Student: How does a binder grip a surface that mixes aromatic rings and methionine with exposed backbone and positive charges? The target is the ATP-binding component of a putative bacterial alkanesulfonate ABC transporter.

Target: MSRRELSAHLQGGRVDVDHVSIELGRGADAFEAVADVNFAIDAGEFVCVLGPSGCGKSTLLGAIAGHIQITKGQLEVDNEEVRGPHPDRGIVFQHHTLFPWKSARDNVAFGPKMRGVAKAERRRLAMEMLDLVGLVDFADRYPKQLSGGMQQRVEIARVLVNKPRLLLMDEPFGALDALTRLMMQELLLAIWRRVPTTIVFVTHDIDEALFLADRIIVMSPRPGRILEVIEVPFGRPRPTEIMASMEFGRLKAHCLSLLRPRDDTPALQRLSPLGLAFGEGR

Starting minibinder, our first template: MEFEDFFGVIQEELKKMDPDDVERLIYLVKDGKYDEAYKLAEKILKEADIKEPSPEDLVQFAKHYASIQ

Predicted structure:
Amino acid sequence: MSRRELSAHLQGGRVDVDHVSIELGRGADAFEAVADVNFAIDAGEFVCVLGPSGCGKSTLLGAIAGHIQITKGQLEVDNEEVRGPHPDRGIVFQHHTLFPWKSARDNVAFGPKMRGVAKAERRRLAMEMLDLVGLVDFADRYPKQLSGGMQQRVEIARVLVNKPRLLLMDEPFGALDALTRLMMQELLLAIWRRVPTTIVFVTHDIDEALFLADRIIVMSPRPGRILEVIEVPFGRPRPTEIMASMEFGRLKAHCLSLLRPRDDTPALQRLSPLGLAFGEGR
Amino acid sequence: MEFEDFFGVIQEELKKMDPDDVERLIYLVKDGKYDEAYKLAEKILKEADIKEPSPEDLVQFAKHYASIQ
């Protein structure tokens, strides 16, 4: 059974964004973060939202999670309006939110604890998720005893223990060095093959988006609008060698052209640094 | 404060908070007892001498954890 067939069989994770606008702030400080965006995400799909800092991509993700109220339009998950946070829509942040007084195992077991799951069972469920992220041997460690990458694995496990239909990720690897980031990307793809969930992954890193996603939704600067939806042509499984391919390079150049600020100064544009190194994590 | 930075700020301050009070705050929010939750959030922040996050921010943080049941 394919991963998409398994997702559909186990209850979806479809997202429908219909003419959604989001206004933030109050009074004179109010502004439109996201303007009239339209797209859908199929159950079991891996979609990246790519855009510059401040473009509204995290705001859009927060709305899908139920943490941010939309101003206009309709936002649905599995044909139900999003009205607030829900364990079916798990979110992973760049900043670690682990309880410092709980072990890795007890952090992962927290959702089951809130649901009233007995201690022995919730600790067993936590160990299954720690095994999935490769941290069985660190189950009794506290967050201060874990590297940043290990803490992020615990964060992922903590969300996954609730068996979400939708895994929402807000630049989750942004604080990691380049090698650790690549290892986490590979881990995430390995997990995604085994778990029936839809992923929405917010990033500003073009290489990350092209390596991970089935589709890339490219967003403009504020107010965030959809500039383009790119179908990523690489098959699955996706080896890191694709990053050296001509097609990867062509798509990267295309994404870069979409994200580059428009400038009416032709001489400055002619000096555009296509040959300059771009960002960490490449 | 940007949405993504919000949780990073609270994570750093969690070390200063009484663990039992934080868990009780999450249960109050889960049960919809927001008046009690805001009062407890104020107590937590005052006892730990925390100026940011605000009580409202801490309750929003607790909503995240209450929703992952």

Tutor: Oily groups generally need covering, while polar ones need partners to replace lost water. All structures and effects here come from computed predictions, not measurements.

Student: Do the binder changes E23Y and Q69R give the target a stronger partner?

Tutor: No, a far weaker one is predicted. In the template, E23 forms salt bridges with target K102 and K113, and Q69 touches target M114 and R115. Losing the acid could matter, but the variant has no reliable pose to explain the result.

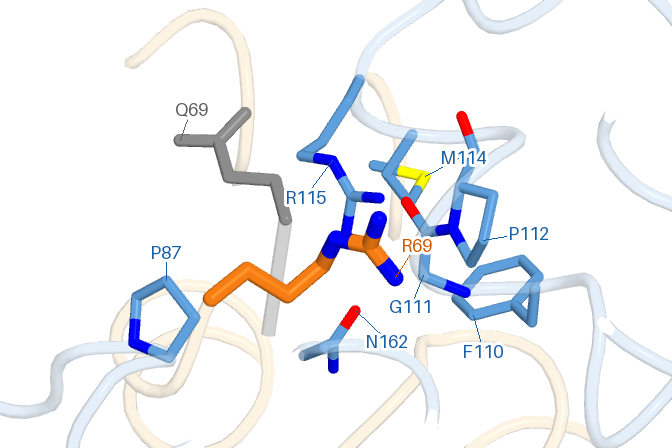
Q69R overlaid on the earlier pose near target M114 and R115, with the old side chain gray, the new one orange and target residues blue. Dashes in these pictures mark polar contacts in a single prediction; only those that persist from model to model count as bonds in the text.

Student: If we make E4Y, do we lose affinity?

Tutor: No, we gain predicted affinity, and this becomes the template. In helix 1, glutamate only grazes target S58 and H95. Tyrosine lies against target S58, G62, I91 and F93, so its ring probably covers a largely nonpolar patch.

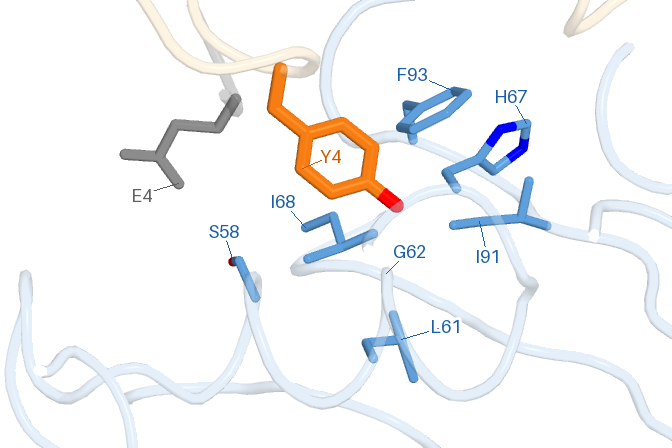
E4Y overlaid in the new pose, with target S58, G62, I91 and F93.

Student: Claim: F7G with I68E binds better. Agree?

Tutor: Disagree; modelled binding is far worse. Glycine gives up F7's packing on target F93 and T97, and may loosen helix 1. Binder Q11 and Y65 each lose a hydrogen bond. A new salt bridge from E68 to target R158 apparently cannot compensate.

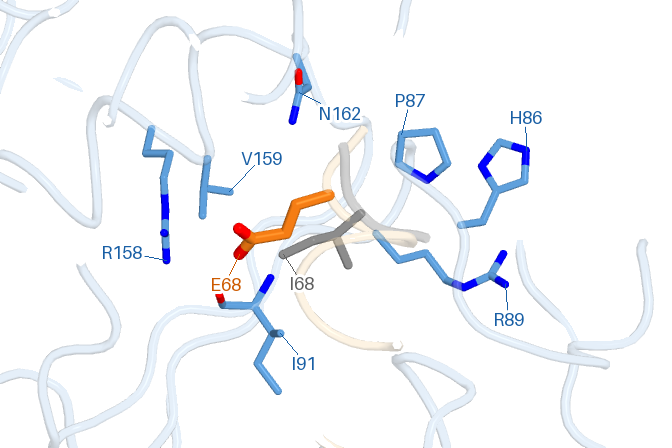
I68E near target R158 and N162.

Student: What happens to binding with I68V?

Tutor: Predicted binding stays put, as does the template. This tail residue trades a backbone hydrogen bond to target N162 for contact with target M114, perhaps an even exchange.

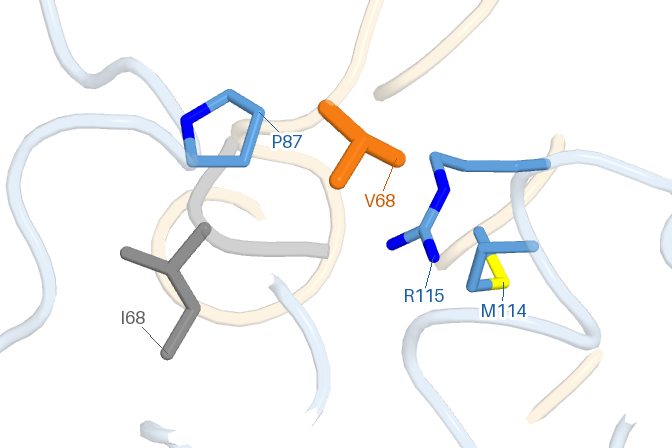
I68V overlaid in the new pose, near target M114 and R115.

Student: Do Y65N and S67G make a stronger partner?

Tutor: Yes, a stronger one is predicted, and both are kept. In helix 4, Y65 hydrogen-bonds to target T97 and touches F99, F110 and R158; asparagine retains only F99. Glycine loosens the tail's contact with target P85. These losses don't explain the gain.

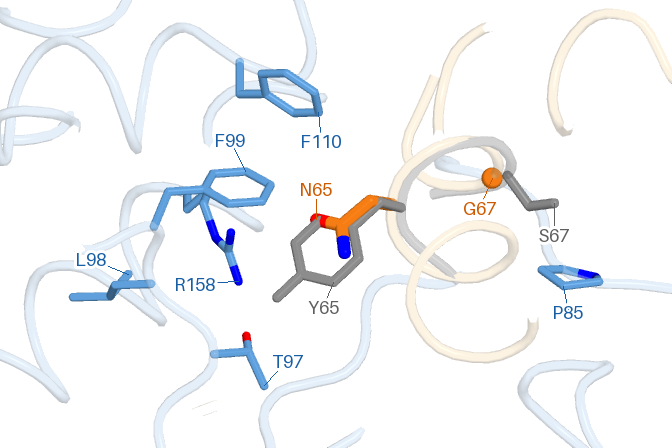
Y65N and S67G with target P85, T97, F99 and F110.

Student: Do G8K and D49G cost affinity?

Tutor: No, computed affinity holds about level, so the template stands. K8 adds packing and a backbone hydrogen bond to target H95, but binder H64 loses its hydrogen bond to target H67. Loop position 49 makes no lasting contact either way.

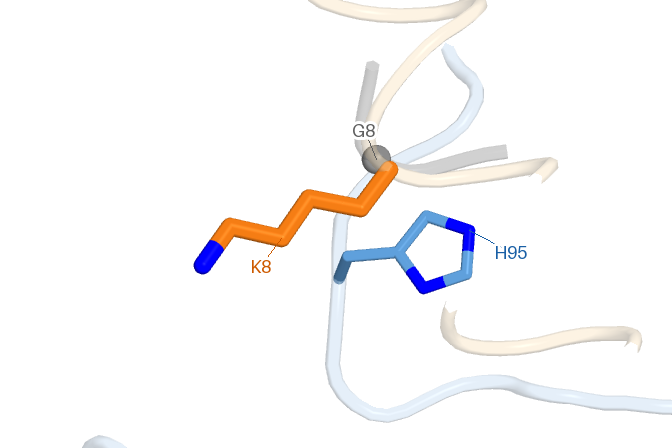
G8K beside target H95.

Student: Claim: L14A improves binding.

Tutor: Disagree; it is predicted to bind worse. Both side chains touch target P100 and W101 from helix 1, but alanine presumably buries less of those rings.

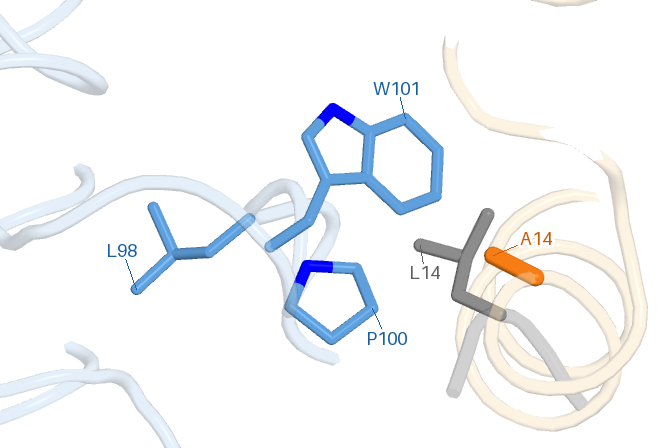
L14A beside target P100 and W101.

Student: Suppose we introduce G8K and F61W?

Tutor: Predicted binding increases, giving a new template. K8 rests on target H95, and in helix 4 a broader ring takes over the contact with target F99. The earlier neutral pairing of G8K hints that tryptophan helps, without isolating it.

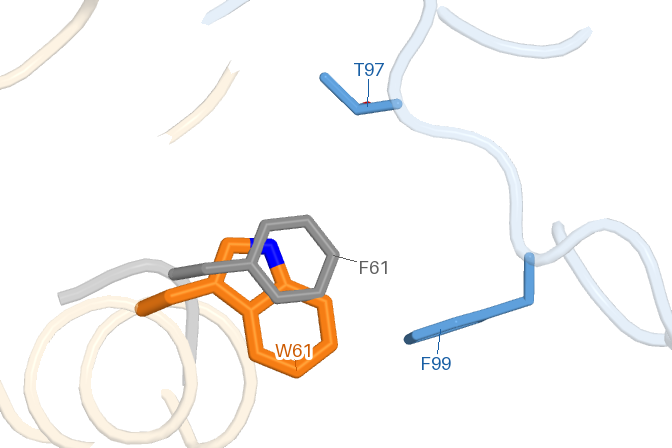
F61W beside target T97 and F99.

Student: Do F7M, D49G, I68V and Q69N together make a stronger partner?

Tutor: Yes, by prediction, and all carry forward. M7 reaches target T97 as well as F93, while binder I10 gains T97 and Q11 bonds to its backbone. Residue 69 moves from target P85 to G84; G49 and V68 make no stable contact. Flexible methionine may seat helix 1 better, though credit belongs to the set.

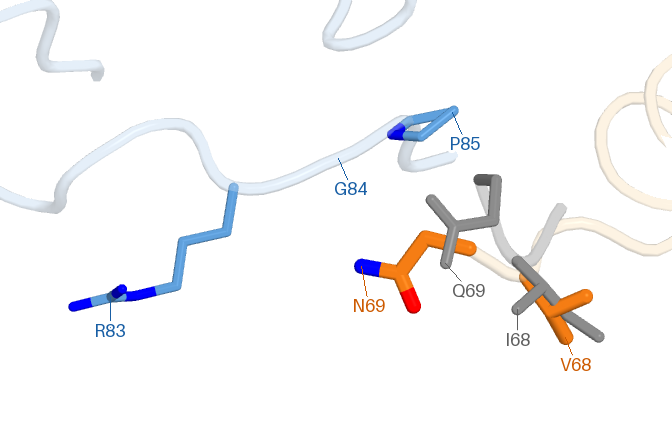
Q69N and I68V near target R83, G84 and P85.

Student: If we make M7L and P19I, does affinity fall?

Tutor: Yes, predicted affinity falls sharply. Leucine keeps target F93 but misses T97, and binder I10 and Q11 lose their T97 contacts too. In helix 2, isoleucine touches target W101 as proline does. Leucine's branching may fit poorly, but either change could be responsible.

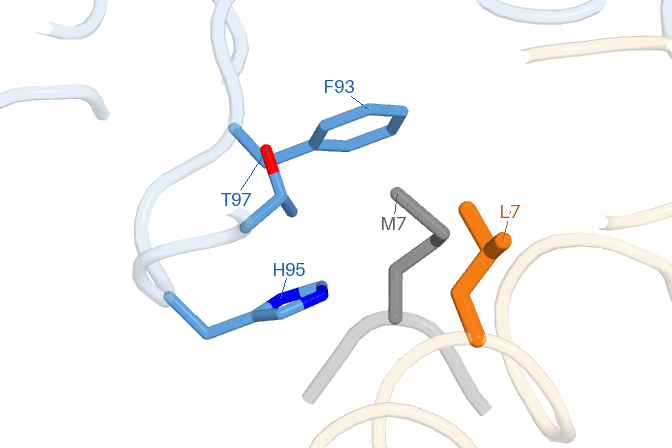
M7L with target F93 and T97.

Student: Claim: Y27H with H64R is a better binder.

Tutor: Disagree; modelled binding is worse. Binder residue 27 still touches target M114. Arginine adds contact with target F93 but loses H64's hydrogen bond to target H67, and helix 1 loses contacts with T97, which may contribute.

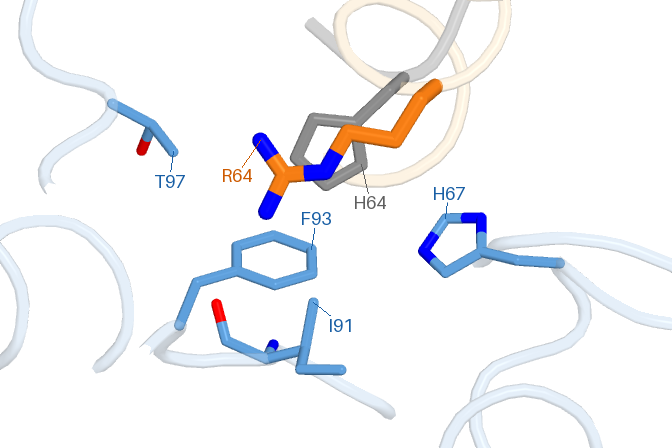
H64R near target H67 and F93.

Student: What happens with Q11S?

Tutor: Predicted binding decreases. Glutamine hydrogen-bonds to target Q151 and the backbone of T97 and L98. Serine bonds only to the target's H96 backbone, probably being too short to span that network.

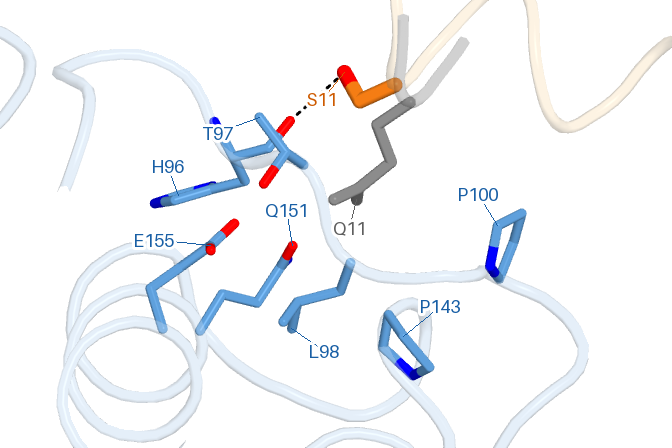
Q11S with target H96, T97, L98 and Q151.

Student: Do M7Y and K30F make a stronger partner?

Tutor: No, a weaker one is predicted. Tyrosine keeps target F93 but loses T97, while F30 in helix 2 touches target M114 as lysine does. The pose shifts and binder Q11 loses its T97 bond, suggesting that at least one ring fits awkwardly.

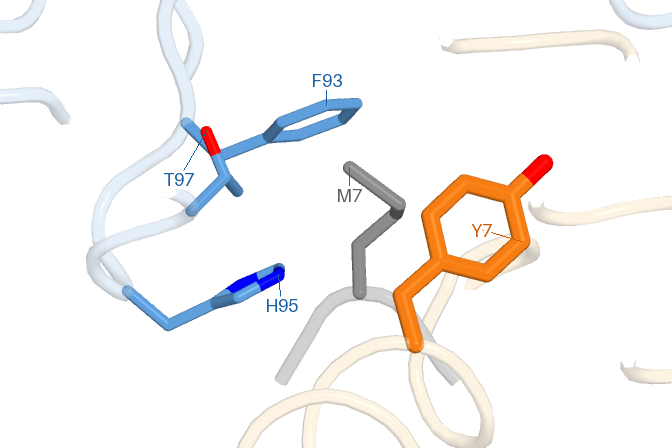
M7Y with target F93 and T97.

Student: Do we lose affinity with L14F and A66W?

Tutor: Yes, a great deal, as modelled. F14 retains leucine's contacts with target F99, P100 and W101, and W66 meets target M114, which alanine scarcely reaches. Binder K15 loses target P100. Crowding is possible, but the contacts hardly explain such a drop.

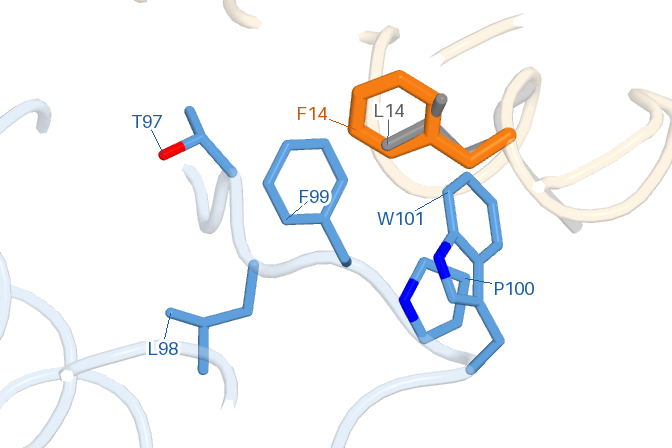
L14F with target F99, P100 and W101.

Student: Claim: E23Q binds better.

Tutor: Disagree; predicted binding is far worse. Glutamine is similar in size but neutral, and the salt bridges to target K102 and K113 vanish. Helix 1 also loses T97 contacts. This lone change suggests that the charge anchors the interface.

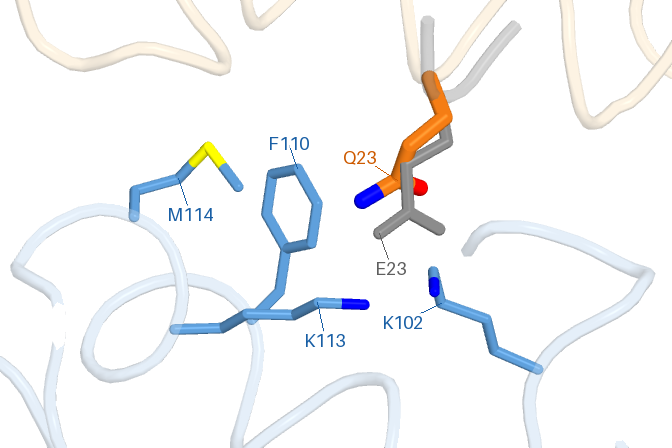
E23Q near target K102 and K113.

Student: Suppose we introduce L14F, Y27W, Q60E and A66G?

Tutor: Computed binding decreases steeply. Binder residues 14 and 27 keep their partners, 60 has none, and 66 still only brushes target M114. Binder Q11 loses its bonds to the target's T97 and L98 backbone. L14F recurs in a large loss, making it suspect, though it never appears alone.

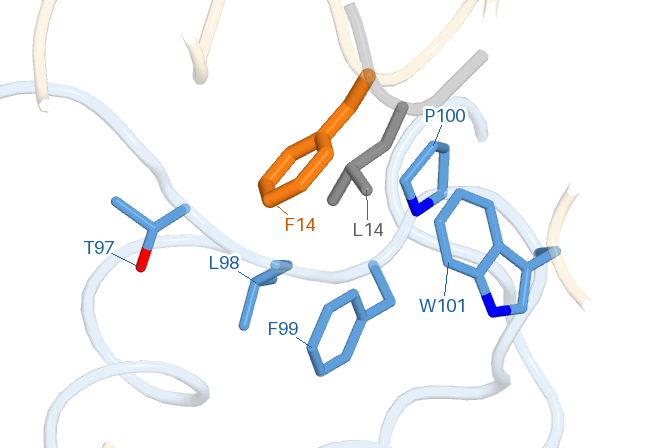
L14F among target T97, L98, F99, P100 and W101.

Student: Do I10L and V22A make a stronger partner?

Tutor: No, the prediction is weaker. Leucine loses I10's contact with target T97, and binder Q11 loses target Q151. In helix 2, alanine still meets target W101, presumably covering less of it than valine.

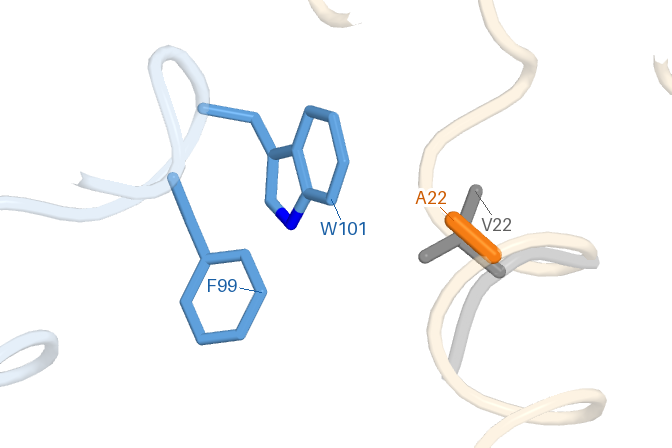
V22A near target F99 and W101.

Student: Which design is best overall?

Tutor: The template carrying E4Y, F7M, G8K, D49G, F61W, Y65N, S67G, I68V and Q69N. It is predicted to bind far better than the start, with a confidently modelled interface.

Its sequence: MEFYDFMKVIQEELKKMDPDDVERLIYLVKDGKYDEAYKLAEKILKEAGIKEPSPEDLVQWAKHNAGVN

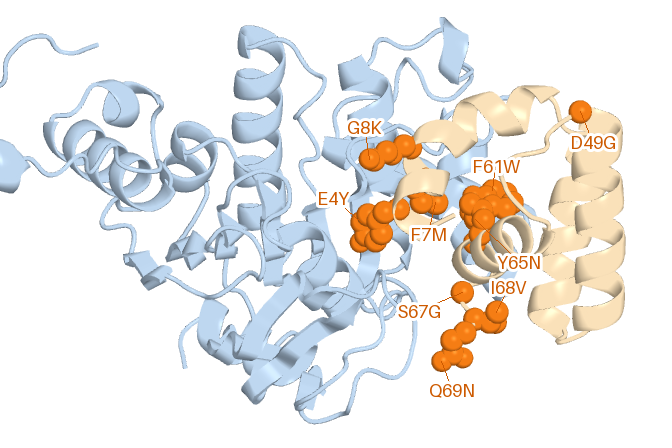
The final complex, with the target pale blue, the binder pale orange and changed side chains as orange spheres.

Student: What does this target want from a binder?

Tutor: The predictions favor an acid at binder position 23 for target K102 and K113, tyrosine at 4 over target I91 and F93, a long polar side chain at 11 for the target's T97 and L98 backbone, and leucine at 14 against target P100 and W101. Less certainly, since they changed in groups, they favor M7 and I10 against target T97, and W61 on target F99.

They argue against neutralizing 23, shortening 11 or 14, and probably enlarging 14. Many weaker variants loosen helix 1 from target T97, so extra contacts elsewhere seem a poor trade for that fit.